Scientist: What is the target, and where is the site?

Colleague: It is CcmL, a shell protein of the bacterial carboxysome. The modelled site combines its hydrophobic N-terminus with nearby strands and acidic side chains.

Scientist: Here is the target: MLMLIAKVIGTTVSTIKDEQLTGQKLLILQQTDETGAAIGKPYVAVDTVNAGVGDLVLTAHGSSARQTAITKDRPVDAVIMAMIDSLEVDGKITFQKT

And the starting antibody Fv: VH: QVQLQESGPGLVKPSETLSLTCTVSGFSSKNNEHHWVRQAPGKGLEWLGVILGDLFSGYNTPFTSRLTISVDTSKNQFSLKLSSVTAADTAVYYCARGIVGIFYHWGQGTLVTVSS VL: EIVLTQSPDFQSVTPKEKVTITCRASQSVEDYFHWYQQKPDQSPKLLIKHASTLASGIPSRFSGSGSGTDFTLTINSLEAEDAATYYCQQRFSDPITFGQGTKLEIK

The two are predicted to dock like this:
């Protein structure tokens, strides 16, 4: 079960051509750590939560990406599971959505 | 300050259901990763499963048929039910708060003994 | 599932010694790899995240290194309070798994 925190940095005009996922939006994400600082590489995920550029999101990868109602039993490798409104680590808020 | 506290019966009879509750303070149980991990006496740590709010739950393979993790956001609690227990389920049970599967906060643990 | 194998299982150590604990994964976990410390009769505590980043409040005598399959936890100058069992953890693939533990005792 691989989950990552990421910031939405862009959208793509390309639509998934798999007929089970036709019409779902793909977003371009920059992986972050739990403070919102960029780490790792950008990646693409199916948007199930209507996230926008600048949002911090939680993504699931591999078989976990197929556990949402929209993605269940479908050929996806990464999905946005939730928008993150705030992060708190060790009693300190490390991210807060305005 | 984030705190987690397990509660529930310390003794469960074989074939019955083990039921535990984790009470959370210092953060909302809504939209957070809630994990259960157990440790048999003198043994290592075993991950049982996770619930992410009411969106997603995942269980370790040996437990998929016996384990249910649920959340009650109104009480800031999440719970574990493990059915059809045997002596092999005797362990200290921990609840933990995860951030992307990293366990930043742990409860104190509660020993559950499965015995006649 | 990804098996994590720690070495050694047990080590009796002298204060101020440098201590090295290893963890090997049965397949690559990249740096989705973490260390926990569990003192006697206590809950585990996060020690190192992402293979090498110290968690908040952890003394600088602790360090971690490695990526992929081979990881090392180092205590540069052991203190008596470091007597504990140490567990590695991966979150790269389902299910989340831990190593079997390495127990450190003071001589």
């Amino acid at each position: 079960m691989l989950m990552l925190i990421a910031k939405v940095i862009g959208t793509t005009v390309s639509t998934i051509k798999d007929e089970q996922l036709t019409g779902q939006k793909l977003l371009i994400l920059q992986q972050t750590d739990e403070t919102g600082a960029a780490i790792g590489k950008p990646y693409v995920a199916v948007d199930t939560v209507n996230a926008g550029v600048g949002d911090l999101v939680l993504t699931a990868h591999g078989s976990s990406a197929r556990q949402t109602a929209i993605t269940k039993d479908r050929p996806v490798d990464a999905v946005i599971m939730a928008m993150i409104d705030s992060l708190e680590v060790d009693g300190k808020i490390t991210f807060q959505k305005t | 300050q984030v705190q987690l506290q397990e509660s529930g019966p310390g003794l469960v009879k074989p074939s019955e259901t083990l039921s535990l509750t984790c009470t959370v303070s210092g953060f909302s149980s809504k939209n957070n990763e809630h994990h259960w991990v157990r440790q048999a006496p003198g043994k290592g740590l075993e991950w049982l499963g996770v619930i992410l709010g009411d969106l997603f739950s995942g269980y370790n393979t040996p437990f998929t048929s016996r384990l249910t993790i649920s959340v009650d956001t109104s009480k800031n609690q999440f719970s574990l039910k493990l059915s059809s227990v045997t002596a092999a389920d005797t362990a200290v049970y921990y609840c933990a708060r995860g951030i992307v599967g990293i366990f930043y906060h742990w409860g104190q643990g509660t020993l559950v003994t499965v015995s006649s | 599932e990804i098996v994590l194998t720690q070495s050694p299982d047990f080590q009796s150590v002298t204060p101020k010694e440098k201590v090295t604990i290893t963890c090997r994964a049965s397949q690559s976990v990249e740096d989705y790899f973490h260390w926990y410390q569990q003192k006697p009769d206590q809950s585990p505590k996060l020690l190192i995240k992402h293979a090498s980043t110290l968690a908040s409040g952890i003394p600088s005598r602790f360090s971690g290194s490695g990526s992929g399959t081979d990881f090392t936890l180092t205590i540069n100058s052991l203190e008596a309070e470091d007597a504990a069992t140490y567990y590695c953890q991966q979150r790269f693939s389902d299910p989340i798994t831990f190593g079997q533990g390495t127990k450190l005792e003071i001589k």

Colleague: H: and L: mark heavy- and light-chain residues, numbered sequentially along each chain; unprefixed residues are the target's. All structures and binding outcomes here are computed, not measured.

Scientist: How would you characterise the first candidate, L:Arg91His?

Colleague: Predicted binding is impaired. In CDR-L3, the arginine hydrogen-bonds to the Met3 backbone. Histidine may be too short to do so, but there is no reliable structure to check.

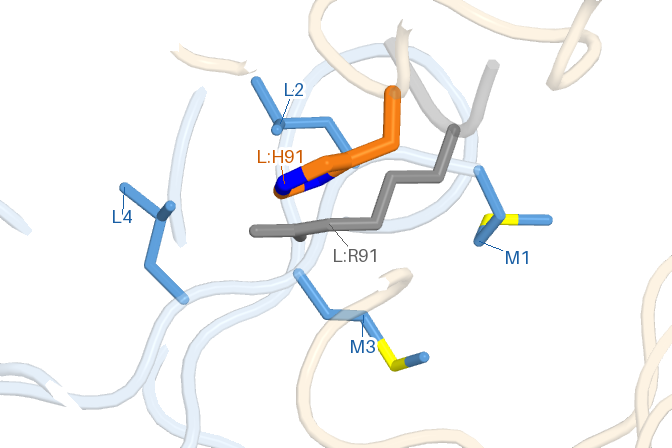
L:Arg91His beside Met1 through Leu4, with the old side chain gray, the new one orange and target residues blue. Here and below, any dashes link polar atoms that lie close in one sampled model; the text follows the consensus of the predictions, so the two can differ.

Scientist: Which way does H:Ile102Leu shift affinity?

Colleague: Downward, by prediction. This CDR-H3 isoleucine has no consistent target contact, and the leucine variant cannot be placed with confidence, so contacts leave the loss unexplained.

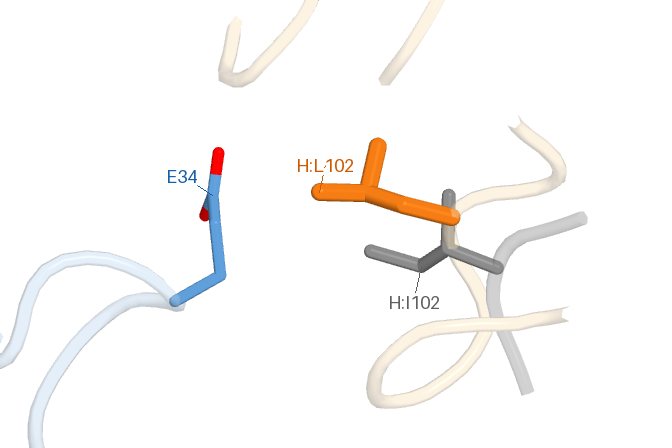
H:Ile102Leu, shown with target Glu34.

Scientist: Is L:Lys49Asn a gain-of-affinity edit?

Colleague: No, it reduces computed affinity. This framework lysine forms a salt bridge with Glu34. The variant's binding geometry is uncertain, but a short, neutral asparagine cannot supply that charge pairing.

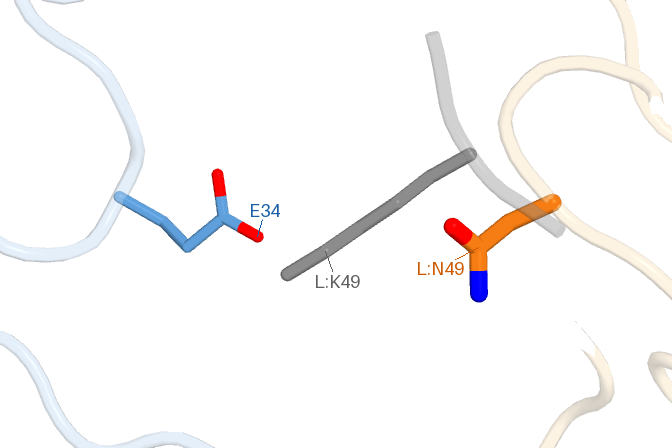
L:Lys49Asn, shown with target Glu34.

Scientist: Could H:Val50Met/H:Phe56Asn boost binding?

Colleague: No, modelled binding stays level. Both CDR-H2 positions lose contact with Met1. The new methionine only grazes Met3, while asparagine keeps Met81 but loses Gln67. A new hydrogen bond from H:Asn31 to the Met83 backbone may compensate. The starting design remains the current lead.

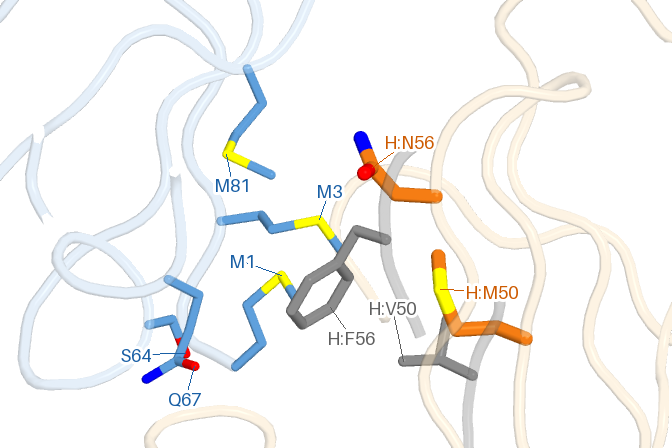
H:Val50Met/H:Phe56Asn among target Met1, Met3, Gln67 and Met81.

Scientist: How does L:Arg91Tyr look?

Colleague: Poor; predicted binding deteriorates, and no dependable pose emerges. Like histidine, tyrosine may be unable to reproduce the bond that flexible arginine makes to the Met3 backbone.

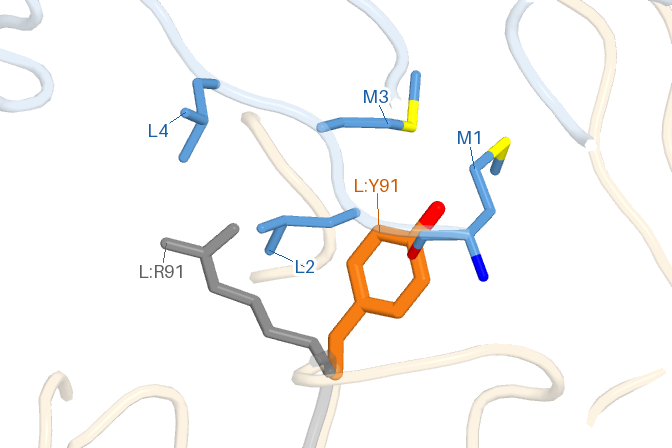
L:Arg91Tyr beside target Met1 through Leu4.

Scientist: Would H:Asn31Phe bind less well than the current lead?

Colleague: No, it is expected to bind better. The CDR-H1 asparagine has no stable contact, whereas phenylalanine rests against Leu58, Ile84 and Leu87. Covering that hydrophobic patch probably helps, and H:Ser28 also gains a hydrogen bond to Glu88. This becomes the current lead.

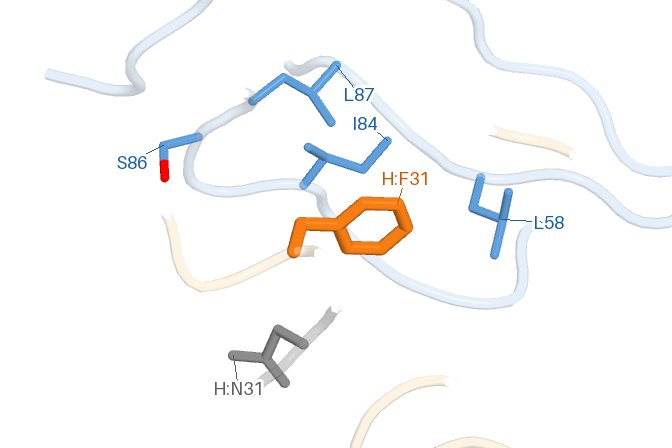
H:Asn31Phe near target Leu58, Ile84 and Leu87, with the old binder overlaid on the new pose.

Scientist: What is the outcome of H:Phe31Leu/H:His105Met?

Colleague: Essentially unchanged computed binding. Leucine keeps only Ile84, and in CDR-H3 methionine gives up a marginal contact with Asp90. Around Glu88, hydrogen bonds from H:Ser28 and H:Arg97 give way to an H:Arg97 salt bridge and H:Val2 packing, perhaps balancing the losses. Neither edit is kept.

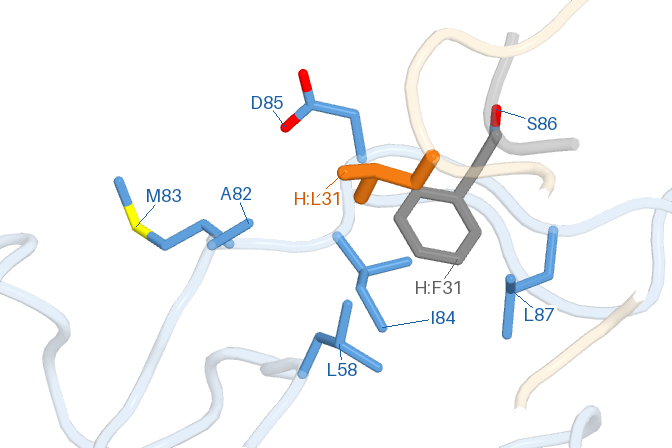
H:Phe31Leu near target Leu58, Ile84 and Leu87.

Scientist: On this lead, where does L:Arg91His move affinity?

Colleague: Sharply downward in the prediction. Again no trustworthy complex emerges, suggesting that the added heavy-chain packing cannot replace the arginine's bond to Met3.

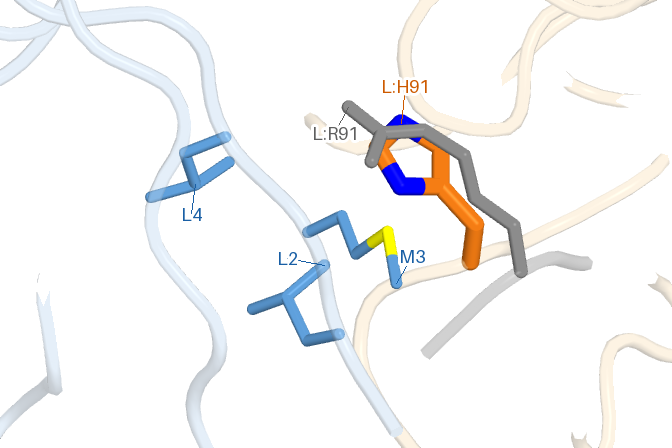
L:Arg91His beside target Leu2, Met3 and Leu4.

Scientist: Does H:Ser28Thr/H:Phe56Tyr gain affinity?

Colleague: Yes, predicted affinity improves. In CDR-H1, threonine retains serine's hydroxyl and its hydrogen bonds to Glu88. The ring at H:56, which in the current lead touches Met3 and Met81, now lies against Met1 and Met3. H:Ser29 also gains hydrogen bonds to Ser86. Neither edit can be credited alone, and both are carried forward.

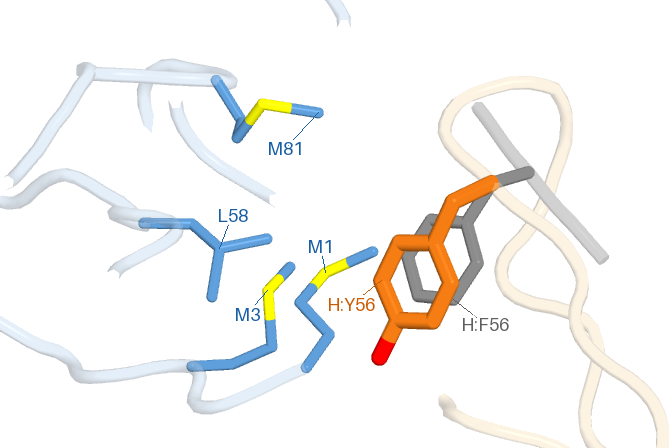
H:Phe56Tyr among target Met1, Met3, Leu58 and Met81.

Scientist: Could H:Phe31Val strengthen binding?

Colleague: No, it is expected to stay level. Valine still reaches Leu58 and Ile84, and H:Phe27 takes over Leu87, though H:Thr28 loses its bonds to Glu88. A smaller hydrophobic residue seems adequate here, but the current lead keeps phenylalanine.

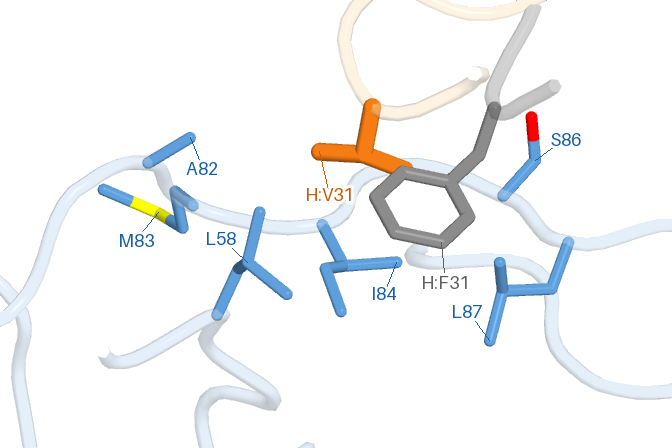
H:Phe31Val near target Leu58, Ile84 and Leu87.

Scientist: How does H:Tyr56Ile look for binding?

Colleague: Very poor; modelled binding falls steeply. Isoleucine contacts Met81 instead of Met1 and Met3, and CDR-H1 loses hydrogen bonds to Glu88 and Ser86. A branched side chain may cover the N-terminal methionines less well than a broad ring.

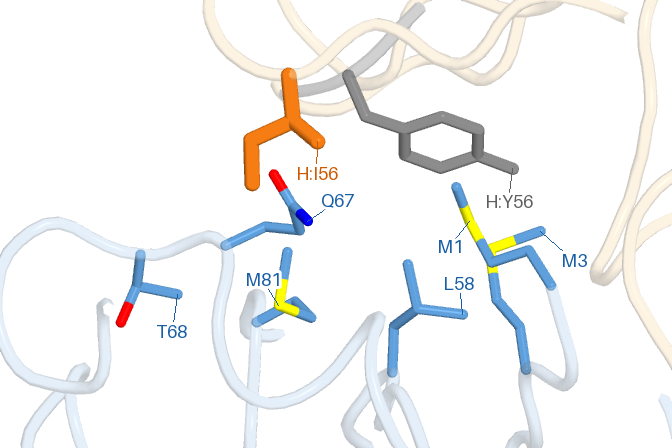
H:Tyr56Ile among target Met1, Met3 and Met81.

Scientist: Would the H:Thr28His/H:Ser29Asn candidate bind less well?

Colleague: No, about as well, by prediction. Both positions lose their bonds to Glu88, but asparagine's amide preserves those to Ser86. H:Arg97 trades its bond to the Glu88 backbone for a salt bridge, possibly offsetting the loss. The current lead stands.

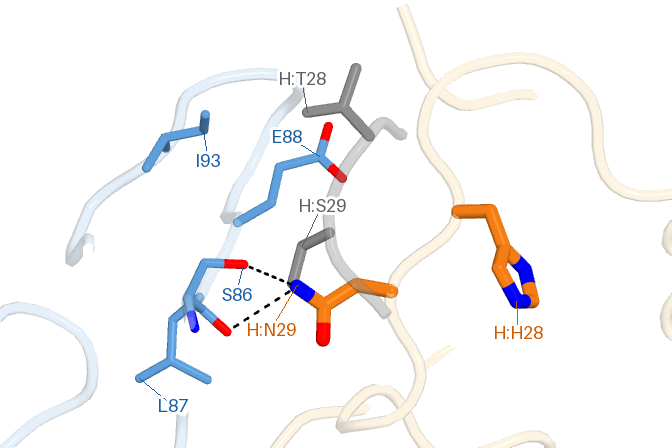
H:Thr28His/H:Ser29Asn beside target Ser86, Leu87, Glu88 and Ile93.

Scientist: How would you describe the effect of H:Tyr56Arg?

Colleague: Severely impaired computed binding. Arginine lies against Met81 and bonds to its backbone, but leaves Met1 and Met3, and contacts with Glu34, Glu88 and Asp90 disappear elsewhere. A charged group probably suits this methionine-rich surface poorly.

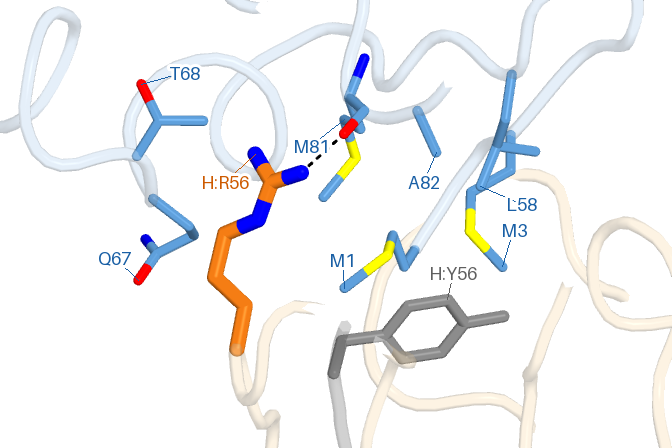
H:Tyr56Arg among target Met1, Met3, Met81 and Ala82.

Scientist: In which direction does H:Ile99Leu shift affinity?

Colleague: Upward; predicted affinity rises. In CDR-H3, isoleucine sits against charged Glu34, whereas leucine reaches Ile5 and Leu87, plausibly better partners for a nonpolar side chain. CDR-H1 adjusts too: H:Phe27 meets Ile93, H:Glu33 meets Met3 and H:Asn32 bonds to the Glu88 backbone, while H:Thr28 and H:Ser29 lose hydrogen bonds. The edit joins the current lead.

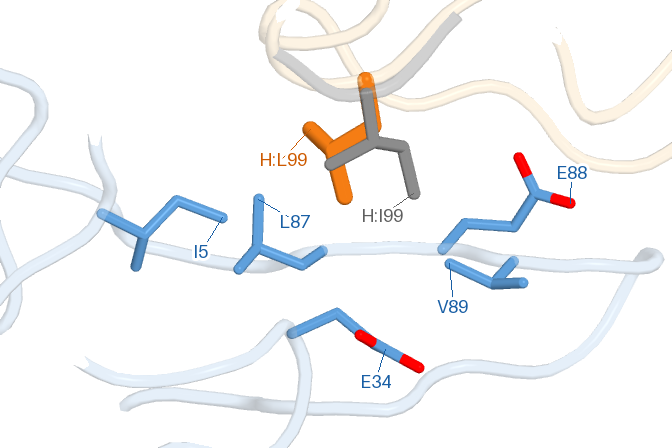
H:Ile99Leu among target Ile5, Glu34 and Leu87.

Scientist: Is L:Tyr32Asn a gain for affinity?

Colleague: No, expected affinity drops. The CDR-L1 tyrosine covers Leu2 and Leu4, while asparagine merely brushes Leu4, probably being too small and polar for them. The H:Phe27 contact with Ile93 also goes. Tyrosine stays.

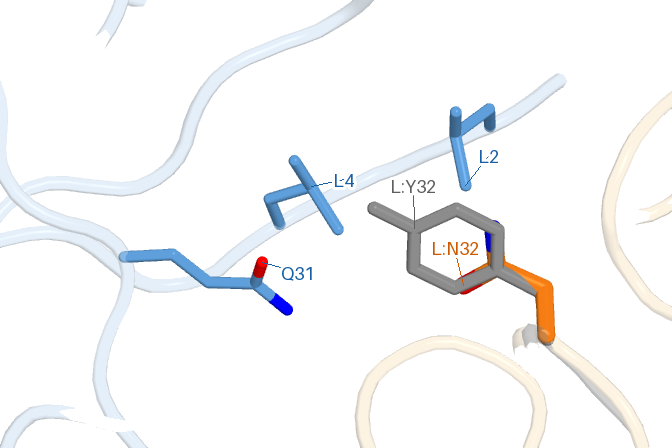
L:Tyr32Asn beside target Leu2, Leu4 and Gln31.

Scientist: Which candidate is best overall?

Colleague: The one carrying H:Ser28Thr/H:Asn31Phe/H:Phe56Tyr/H:Ile99Leu. It is predicted to bind far better than the start, with moderate confidence in its interface.

Its sequence is: VH: QVQLQESGPGLVKPSETLSLTCTVSGFTSKFNEHHWVRQAPGKGLEWLGVILGDLYSGYNTPFTSRLTISVDTSKNQFSLKLSSVTAADTAVYYCARGLVGIFYHWGQGTLVTVSS VL: EIVLTQSPDFQSVTPKEKVTITCRASQSVEDYFHWYQQKPDQSPKLLIKHASTLASGIPSRFSGSGSGTDFTLTINSLEAEDAATYYCQQRFSDPITFGQGTKLEIK

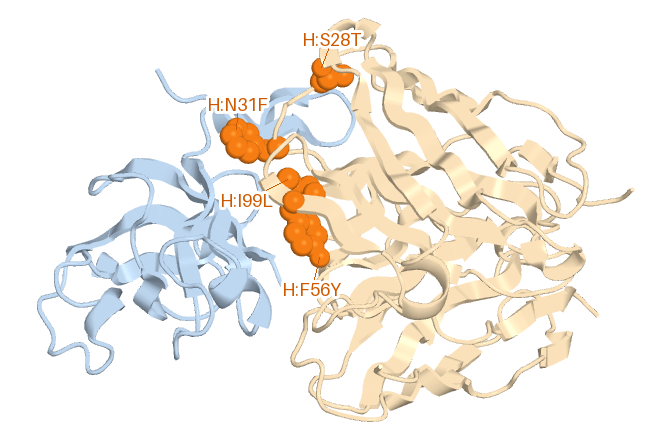
The final complex, with the target pale blue, the binder pale orange and side chains differing from the start as orange spheres.

Scientist: So what does this target want from a binder?

Colleague: The predictions favor hydrophobic cover: phenylalanine at H:31 against Ile84 and Leu87, with valine tolerated, and leucine at H:99 against Ile5 and Leu87. At the N-terminus they favor tyrosines at H:56 and L:32, alongside the unedited H:Val100. The apparent polar anchors are L:Arg91 on the Met3 backbone and L:Lys49 on Glu34, whereas hydrogen bonds from H:28 seem expendable.

They argue against histidine or tyrosine at L:91, asparagine at L:32 or L:49, leucine at H:102, and isoleucine or arginine at H:56. A ring at H:56 may not always be required, though, since asparagine paired with H:Val50Met holds level in the starting design.